# Fitting an antibody to a charged helix

How does an antibody grip a helix on which positive, negative and aromatic side chains sit close together? Burying a charge costs water contacts that a partner must repay, while exposed rings favor a nonpolar cover. Our target, a DUF4160 domain-containing protein from Flavobacteriaceae, poses this problem. Everything said here about structures and binding comes from computation, not measurement.

Target: MPTLLKKNGFRYFFYSNEHLPKHIHVEGKGGEAKIELDSLTLINAFNLKKKDLTVIIKTVTNQRFFFIRKWDEFYSI

Starting antibody Fv: VH: QVQLQQPGAELVKPGASVKLSCKASGYTFTDDLMHWVKQRPGRGLEWIGRINPGNGIIKYNEKFKSKATLTVDKPSSTAYMQLSSLTSEDSAVYYCARPASYENFYFHYWGQGTTLTVSS VL: QAVVTQESALTTSPGETVTLTCRSSTGAVGSNYDPNWVQEKPDHLFTGLIGGNNERMPGVPARFSGSLIGDKAALTITGAQTEDEAIYFCALYHNALDVFGGGTKLTVL

Co-folded model of the target and the binder:
Amino acid sequence: MPTLLKKNGFRYFFYSNEHLPKHIHVEGKGGEAKIELDSLTLINAFNLKKKDLTVIIKTVTNQRFFFIRKWDEFYSI
Amino acid sequence: QVQLQQPGAELVKPGASVKLSCKASGYTFTDDLMHWVKQRPGRGLEWIGRINPGNGIIKYNEKFKSKATLTVDKPSSTAYMQLSSLTSEDSAVYYCARPASYENFYFHYWGQGTTLTVSS
Amino acid sequence: QAVVTQESALTTSPGETVTLTCRSSTGAVGSNYDPNWVQEKPDHLFTGLIGGNNERMPGVPARFSGSLIGDKAALTITGAQTEDEAIYFCALYHNALDVFGGGTKLTVL
């Protein structure tokens, strides 16, 4: 379960077993989110303030290709 | 001081195989990927593939999938690339390259290259 | 597989600003590819310059910057120096593959 990034009180990580589509898990401040990497679609979110979700989406957008590359490396496409 | 040490030259005959080495030092070998790159004069660079020494996962450029075999030896911190059924088209300089430890720096450290000459 | 195209050669002078470009045959770079830039000096001395998200690698002079211009990746040298004479390669990442361009020979006269 690699943590790829920690920023603004959130960690961005993969679980050990994941299925397509490529996505990133986010956890912090008592909440969580899951974002699809190709479309940047928010798959779900729980217990996050609107302002925090905005920061999360901006971070994932800025690091999209980094997370995609790490997905490819971790899950051996 | 990350260093990737490659032999300077190899001379081989057509039809043979060769195993090119890349000895890593200055970091934990299993922590980062190793890329292999081919350079011919006037032809730019061609990415051959990458290997993760930590888990053994490999990705090949499809063009090289039947030509190259990537392996590692963890105890000696050495990456290898075997090239099979050699022809004159395989004469080139071959580099190993490694990313920086963090973020998006995928070709940061380079070996000096091995010049492979395939000649009768 | 994508073909990555760069200018074969460019000439500039010390103090000038020069921009090198990198195009993919299969789509706009900013939408589909993560560009990286490397420099080759004699003899086979490679140095990484710009990583993904146009991030300058540590130790690389501030005159080097990466950007997207239209559907291409771009490397700009603001105030070129004679030591910047080199071959510059871009690499584009897509679908778990890296694809290098043919390289741009930059001459600084």

Binder residues are marked HC (heavy chain) or LC (light chain), numbered sequentially along each chain; unmarked residues belong to the target. Initially, LC Asp34 and LC Asp98 form salt bridges with Arg69, LC Tyr93 lies against Arg69 and hydrogen-bonds to Asp72, and HC Leu33 rests on Glu73. Each design is compared with the working design, the best so far.

## Design 1

Q: Is HC L33E + HC F105T predicted to bind more strongly or more weakly?

A: More strongly, and it becomes the working design. In CDR-H1, HC Glu33 replaces a nonpolar contact with a like charge near Glu73, which is ordinarily unfavorable. However, HC Asn52 and HC Asn55 gain hydrogen bonds to Glu73, perhaps compensating. HC position 105, in CDR-H3, makes no steady contact before or after. Neither edit can be credited alone.

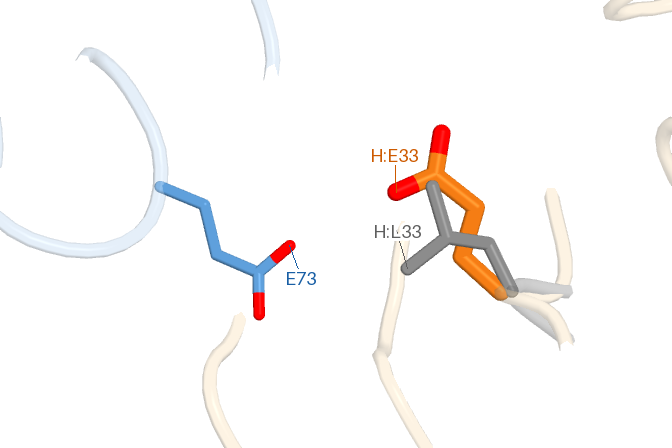
HC L33E near Glu73, with the old side chain gray, the new one orange and target residues blue. The close-ups each come from a single predicted structure, whose polar contacts are dashed; the text goes by what most predictions agree on, which may be fewer bonds.

## Design 2

Q: Is HC E33V bad news for predicted binding?

A: No, predicted binding rises, and we carry this edit forward. Valine packs against Glu73, and removing the repulsion plausibly helps. HC Asn52 and HC Asn55 switch to bonding with the backbone of Glu73 and Phe74, respectively, while HC Ile57 settles against Tyr75.

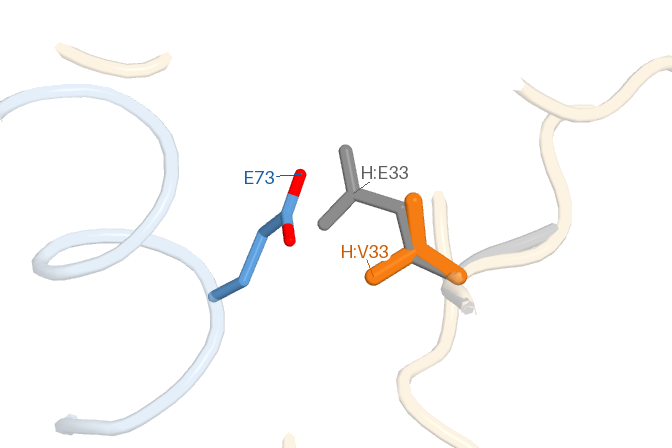
HC E33V beside Glu73.

## Design 3

Q: Is LC Y93L expected to be deleterious to binding?

A: Yes, severely. In CDR-L3, the tyrosine packs against Arg69 and Asp72 and hydrogen-bonds to the latter. With leucine, no reliable complex is modelled, suggesting that nonpolar bulk cannot replace the ring and hydroxyl.

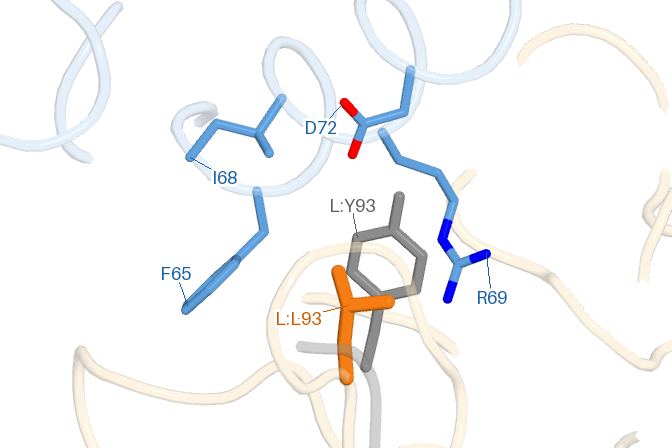
LC Y93L with Phe65, Ile68, Arg69 and Asp72.

## Design 4

Q: Is HC N55D + LC N53L worth synthesizing for tighter binding?

A: No, it is predicted to bind far worse. HC Asn55 in CDR-H2 bonds to the Phe74 backbone, and LC Asn53 in CDR-L2 to the Asn62 backbone. Neither replacement holds a steady contact, possibly because neither side chain can donate a hydrogen bond. HC Asn52 and HC Ile57 also lose their grip.

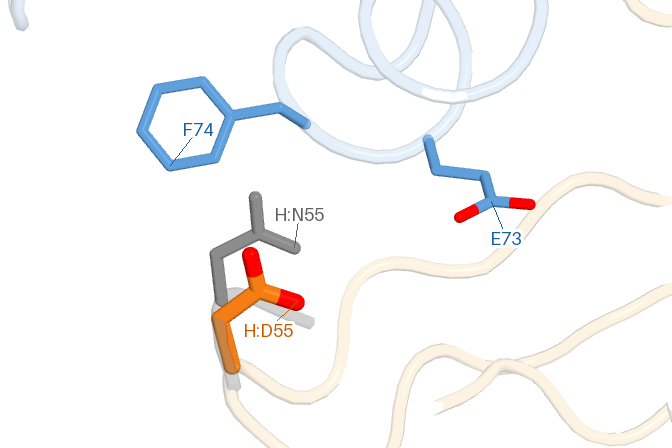
HC N55D near Glu73 and Phe74.

## Design 5

Q: What is the predicted consequence of HC R50F + LC D98G?

A: Reduced binding. In CDR-H2, HC Phe50 packs on Glu73, which the arginine only grazed, but glycine in CDR-L3 removes a salt bridge to Arg69. The binder shifts and LC Tyr93 loses its Arg69 contact and Asp72 hydrogen bond. New backbone bonds from HC Asn55 and HC Lys59 apparently fail to compensate.

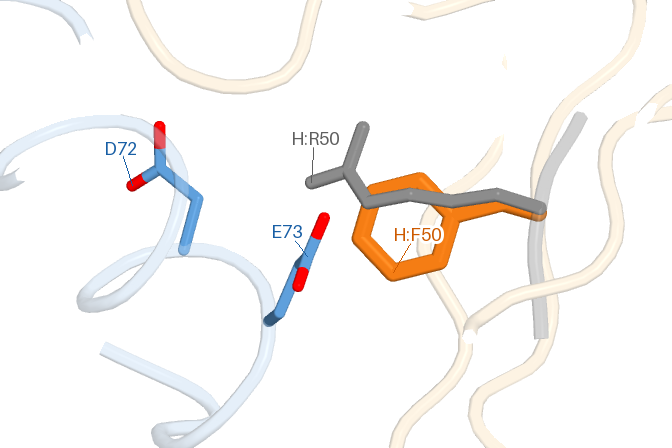
HC R50F beside Asp72 and Glu73.

## Design 6

Q: How would HC I57R + HC N104W change modelled engagement?

A: It weakens it. HC Arg57 in CDR-H2 keeps the Tyr75 contact and adds a bond to the Phe74 backbone. In CDR-H3, tryptophan gives up asparagine's hydrogen bond to Gln63 and finds no steady partner. Either edit could be responsible.

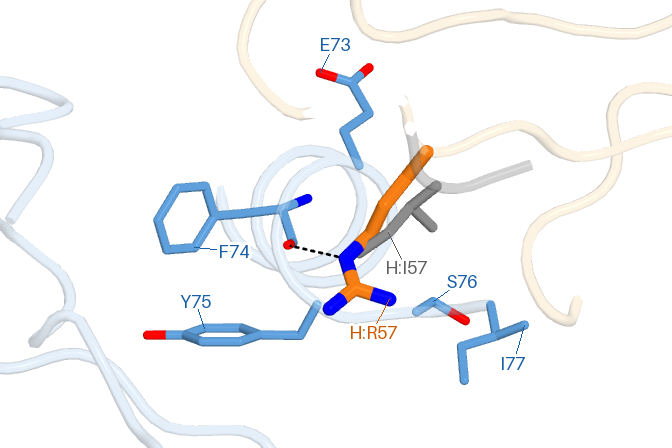
HC I57R near Phe74, Tyr75 and Ser76.

## Design 7

Q: Is LC A96D a stronger or weaker binder in the prediction?

A: A weaker one. This CDR-L3 alanine rests against Asp72. Aspartate keeps the contact but brings like charges together, which probably outweighs the contacts HC Arg50 gains with Asp72 and Glu73.

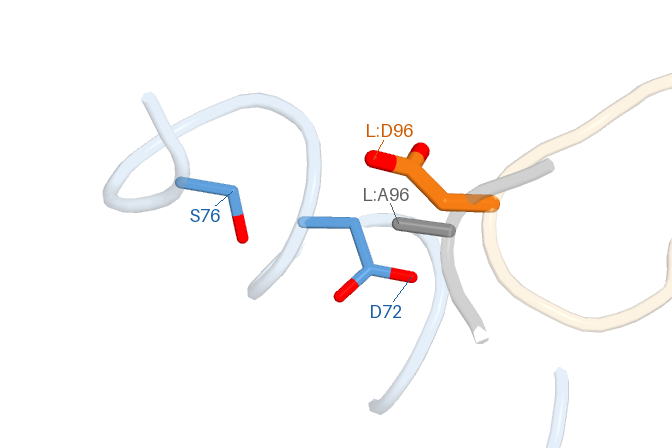
LC A96D with Asp72 and Ser76.

## Design 8

Q: Does LC Y33M + LC Y93E spell trouble for predicted binding?

A: Yes, it suffers greatly, and no dependable pose emerges. LC Tyr33 in CDR-L1 only brushes Phe65. The likelier cause is LC Glu93, which would put an acid where tyrosine bonds to Asp72, though the pair leaves this unproven.

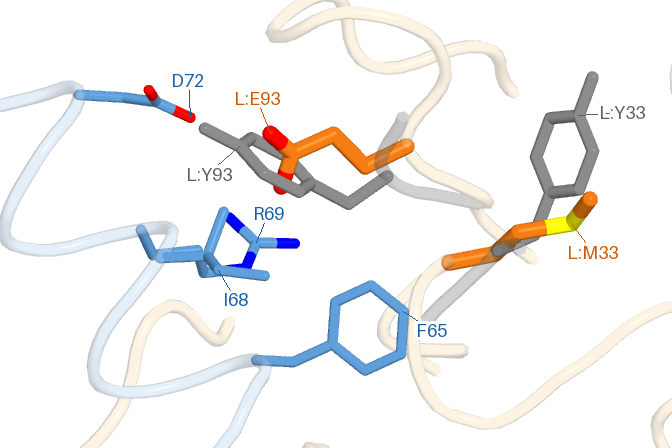
LC Y93E and LC Y33M on the earlier pose, with Phe65, Arg69 and Asp72.

## Design 9

Q: Is HC Y106N predicted to harm binding?

A: No, it is about neutral, so the working design stays. Asparagine packs against Arg69 as tyrosine does, suggesting that this CDR-H3 contact needs no aromatic ring.

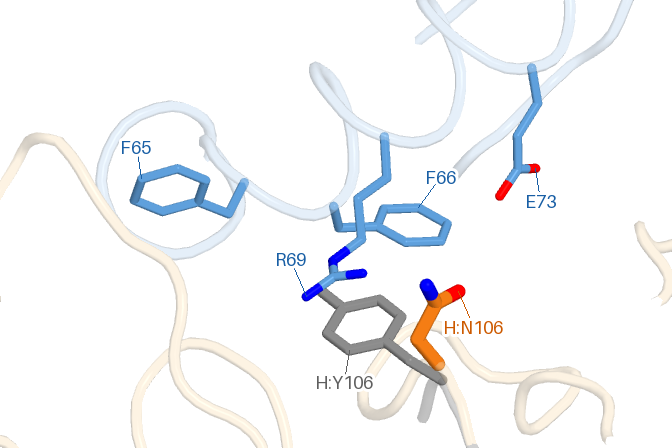
HC Y106N with Phe65, Phe66 and Arg69.

## Design 10

Q: Would HC Y106G + LC Y93W be worth making for higher affinity?

A: No, predicted binding is far worse. HC Gly106 hardly reaches Arg69. LC Trp93 still covers Arg69 and Asp72 but lacks the hydrogen bond, so a ring alone may be insufficient. The binder shifts, bringing HC Asp32 near the like-charged Glu73.

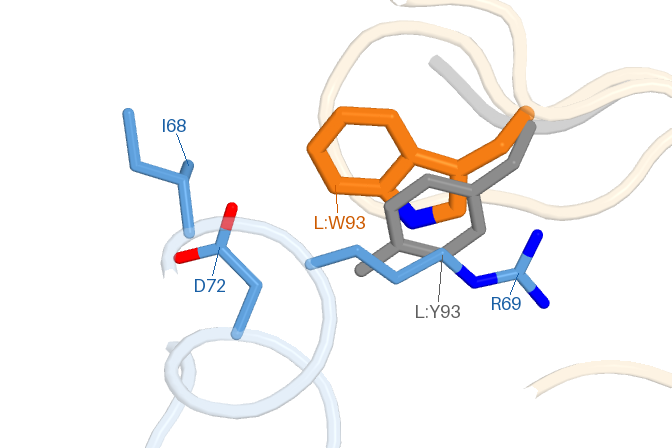
LC Y93W with Ile68, Arg69 and Asp72.

## Design 11

Q: How would you summarize the computed effect of HC V33F + LC Y93H?

A: Greatly reduced binding, with no trustworthy pose. HC Phe33 might crowd Glu73 where valine fits, and LC His93 may be too short to reach Asp72. These remain guesses without a structure to inspect.

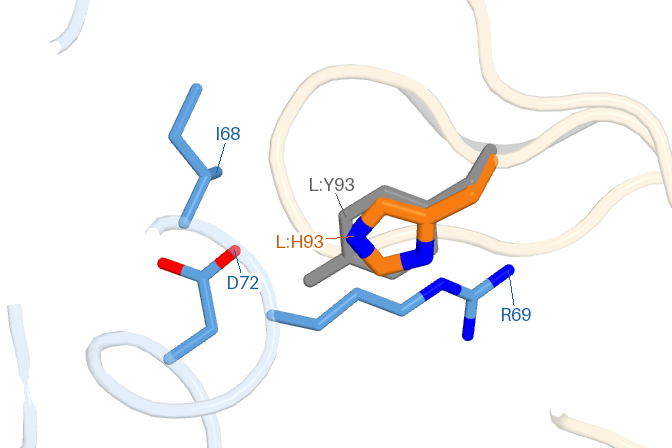
LC Y93H on the earlier pose, with Ile68, Arg69 and Asp72.

## Design 12

Q: What does HC Y106V + LC Y93Q do to predicted engagement?

A: It weakens it sharply, and the binder's placement is uncertain. Both edits remove rings from Arg69. Since HC position 106 tolerates asparagine, suspicion falls mainly on LC Gln93, which can donate a hydrogen bond but offers no aromatic face.

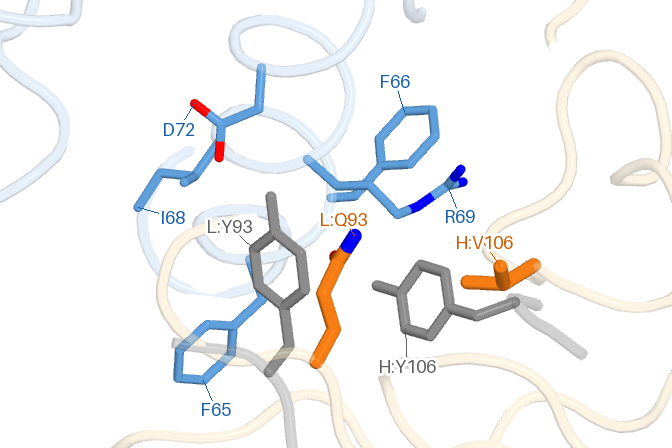
LC Y93Q and HC Y106V with Phe66, Arg69 and Asp72.

## Design 13

Q: Should we expect LC Y93R to bind more strongly or more weakly?

A: Far more weakly, again without a credible complex. Arginine could pair with Asp72, but it would also sit beside the positive Arg69. Neutral tyrosine seems suited to touching both charges.

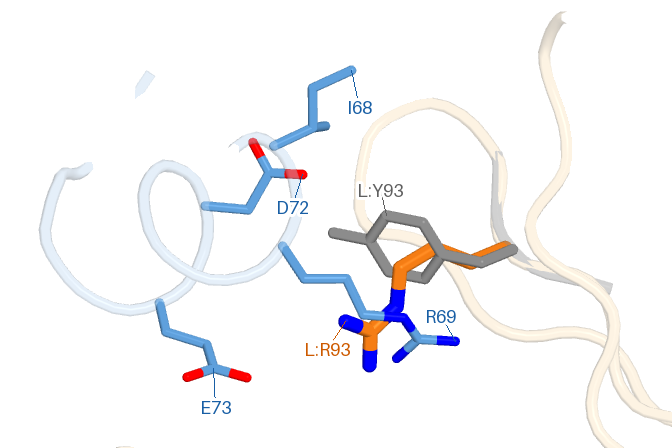
LC Y93R on the earlier pose, with Arg69, Asp72 and Glu73.

## Design 14

Q: Is HC V33I + LC Y33P bad news in the model?

A: Yes, predicted binding falls. HC Ile33 retains valine's Glu73 contact, and LC Pro33 packs on Phe65, which tyrosine only skimmed. However, LC Asn53 loses its bond to the Asn62 backbone. Proline may reshape CDR-L1, but the edits are not separated.

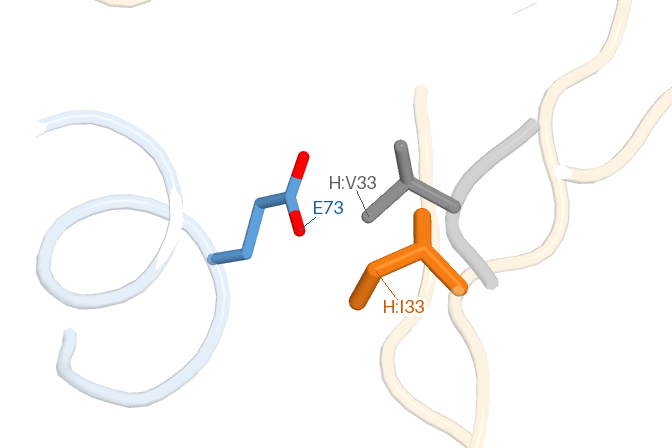
HC V33I beside Glu73.

## Design 15

Q: Is HC R50Y + HC Y106F deleterious to computed binding?

A: Yes, it weakens it. HC Tyr50 improves on arginine's glancing touch, bonding to the Asp72 backbone and packing on Glu73, while HC Phe106 stays against Arg69. These contacts do not explain the decline. Losing a positive charge near two acids might.

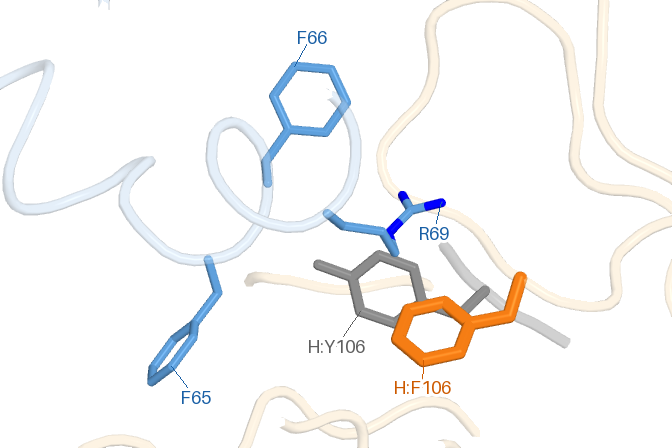
HC Y106F with Phe65, Phe66 and Arg69.

## Design 16

Q: Is HC D32L + HC G54S worth synthesizing if we want tighter binding?

A: Very likely: it is predicted to bind far better and becomes the working design. HC Asp32 in CDR-H1 only grazed Lys70, HC Gly54 in CDR-H2 had no steady contact, and neither replacement has one. The benefit therefore seems indirect, perhaps through loop shape. HC Arg50 now bonds to the Asp72 backbone, and HC Tyr102 packs on Lys70 and forms a backbone hydrogen bond with it. Contacts with Tyr75, Gln63 and Asn62 are lost.

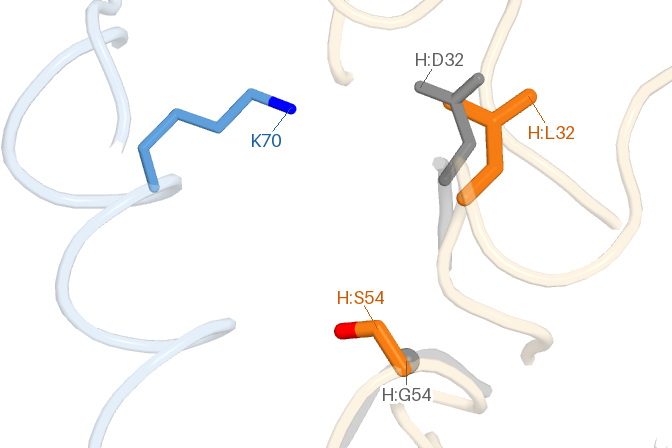
HC D32L and HC G54S, shown with Lys70.

## Design 17

Q: What consequence is predicted for HC Y102K + HC E103Y?

A: Reduced binding, so the working design stands. In CDR-H3, HC Lys102 keeps the backbone bond to Lys70 but loses tyrosine's packing against Leu4, Lys70 and Phe74, the probable cost. HC Tyr103 only skims Leu4 and Phe66, much as glutamate skimmed Phe66.

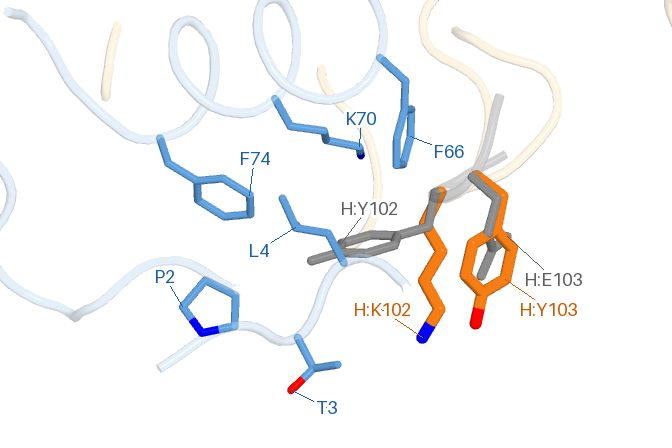
HC Y102K and HC E103Y with Leu4, Phe66, Lys70 and Phe74.

## What the target wants

The best overall is design 16, which carries HC D32L + HC L33V + HC G54S + HC F105T. It has a confidently modelled interface and is predicted to bind far better than the start.

Final Fv: VH: QVQLQQPGAELVKPGASVKLSCKASGYTFTDLVMHWVKQRPGRGLEWIGRINPSNGIIKYNEKFKSKATLTVDKPSSTAYMQLSSLTSEDSAVYYCARPASYENTYFHYWGQGTTLTVSS VL: QAVVTQESALTTSPGETVTLTCRSSTGAVGSNYDPNWVQEKPDHLFTGLIGGNNERMPGVPARFSGSLIGDKAALTITGAQTEDEAIYFCALYHNALDVFGGGTKLTVL

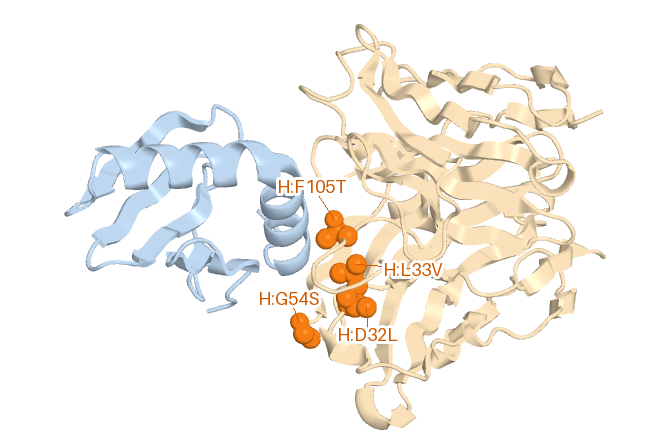
The final complex, with the target pale blue, the binder pale orange and side chains that differ from the start as orange spheres.

The predictions favor tyrosine at LC position 93 above all, with its ring against Arg69 and a hydrogen bond to Asp72. Every design replacing it fares far worse. Arg69 also takes a salt bridge from LC Asp34 and packing from HC Thr105 and HC position 106, where tyrosine or asparagine serves.

Against Asp72 and Glu73, the models prefer small, uncharged side chains: LC Ala96 and HC Val33. On less direct evidence from paired edits, they favor the donors HC Arg50, HC Asn52 and HC Asn55 along the backbone from Asp72 to Phe74, an aromatic HC Tyr102 against Leu4, Lys70 and Phe74, and HC Leu32 together with HC Ser54.

They disfavor placing acids against the target's acids, removing those backbone donors, and adding contacts at the expense of the grip on Arg69 and Asp72.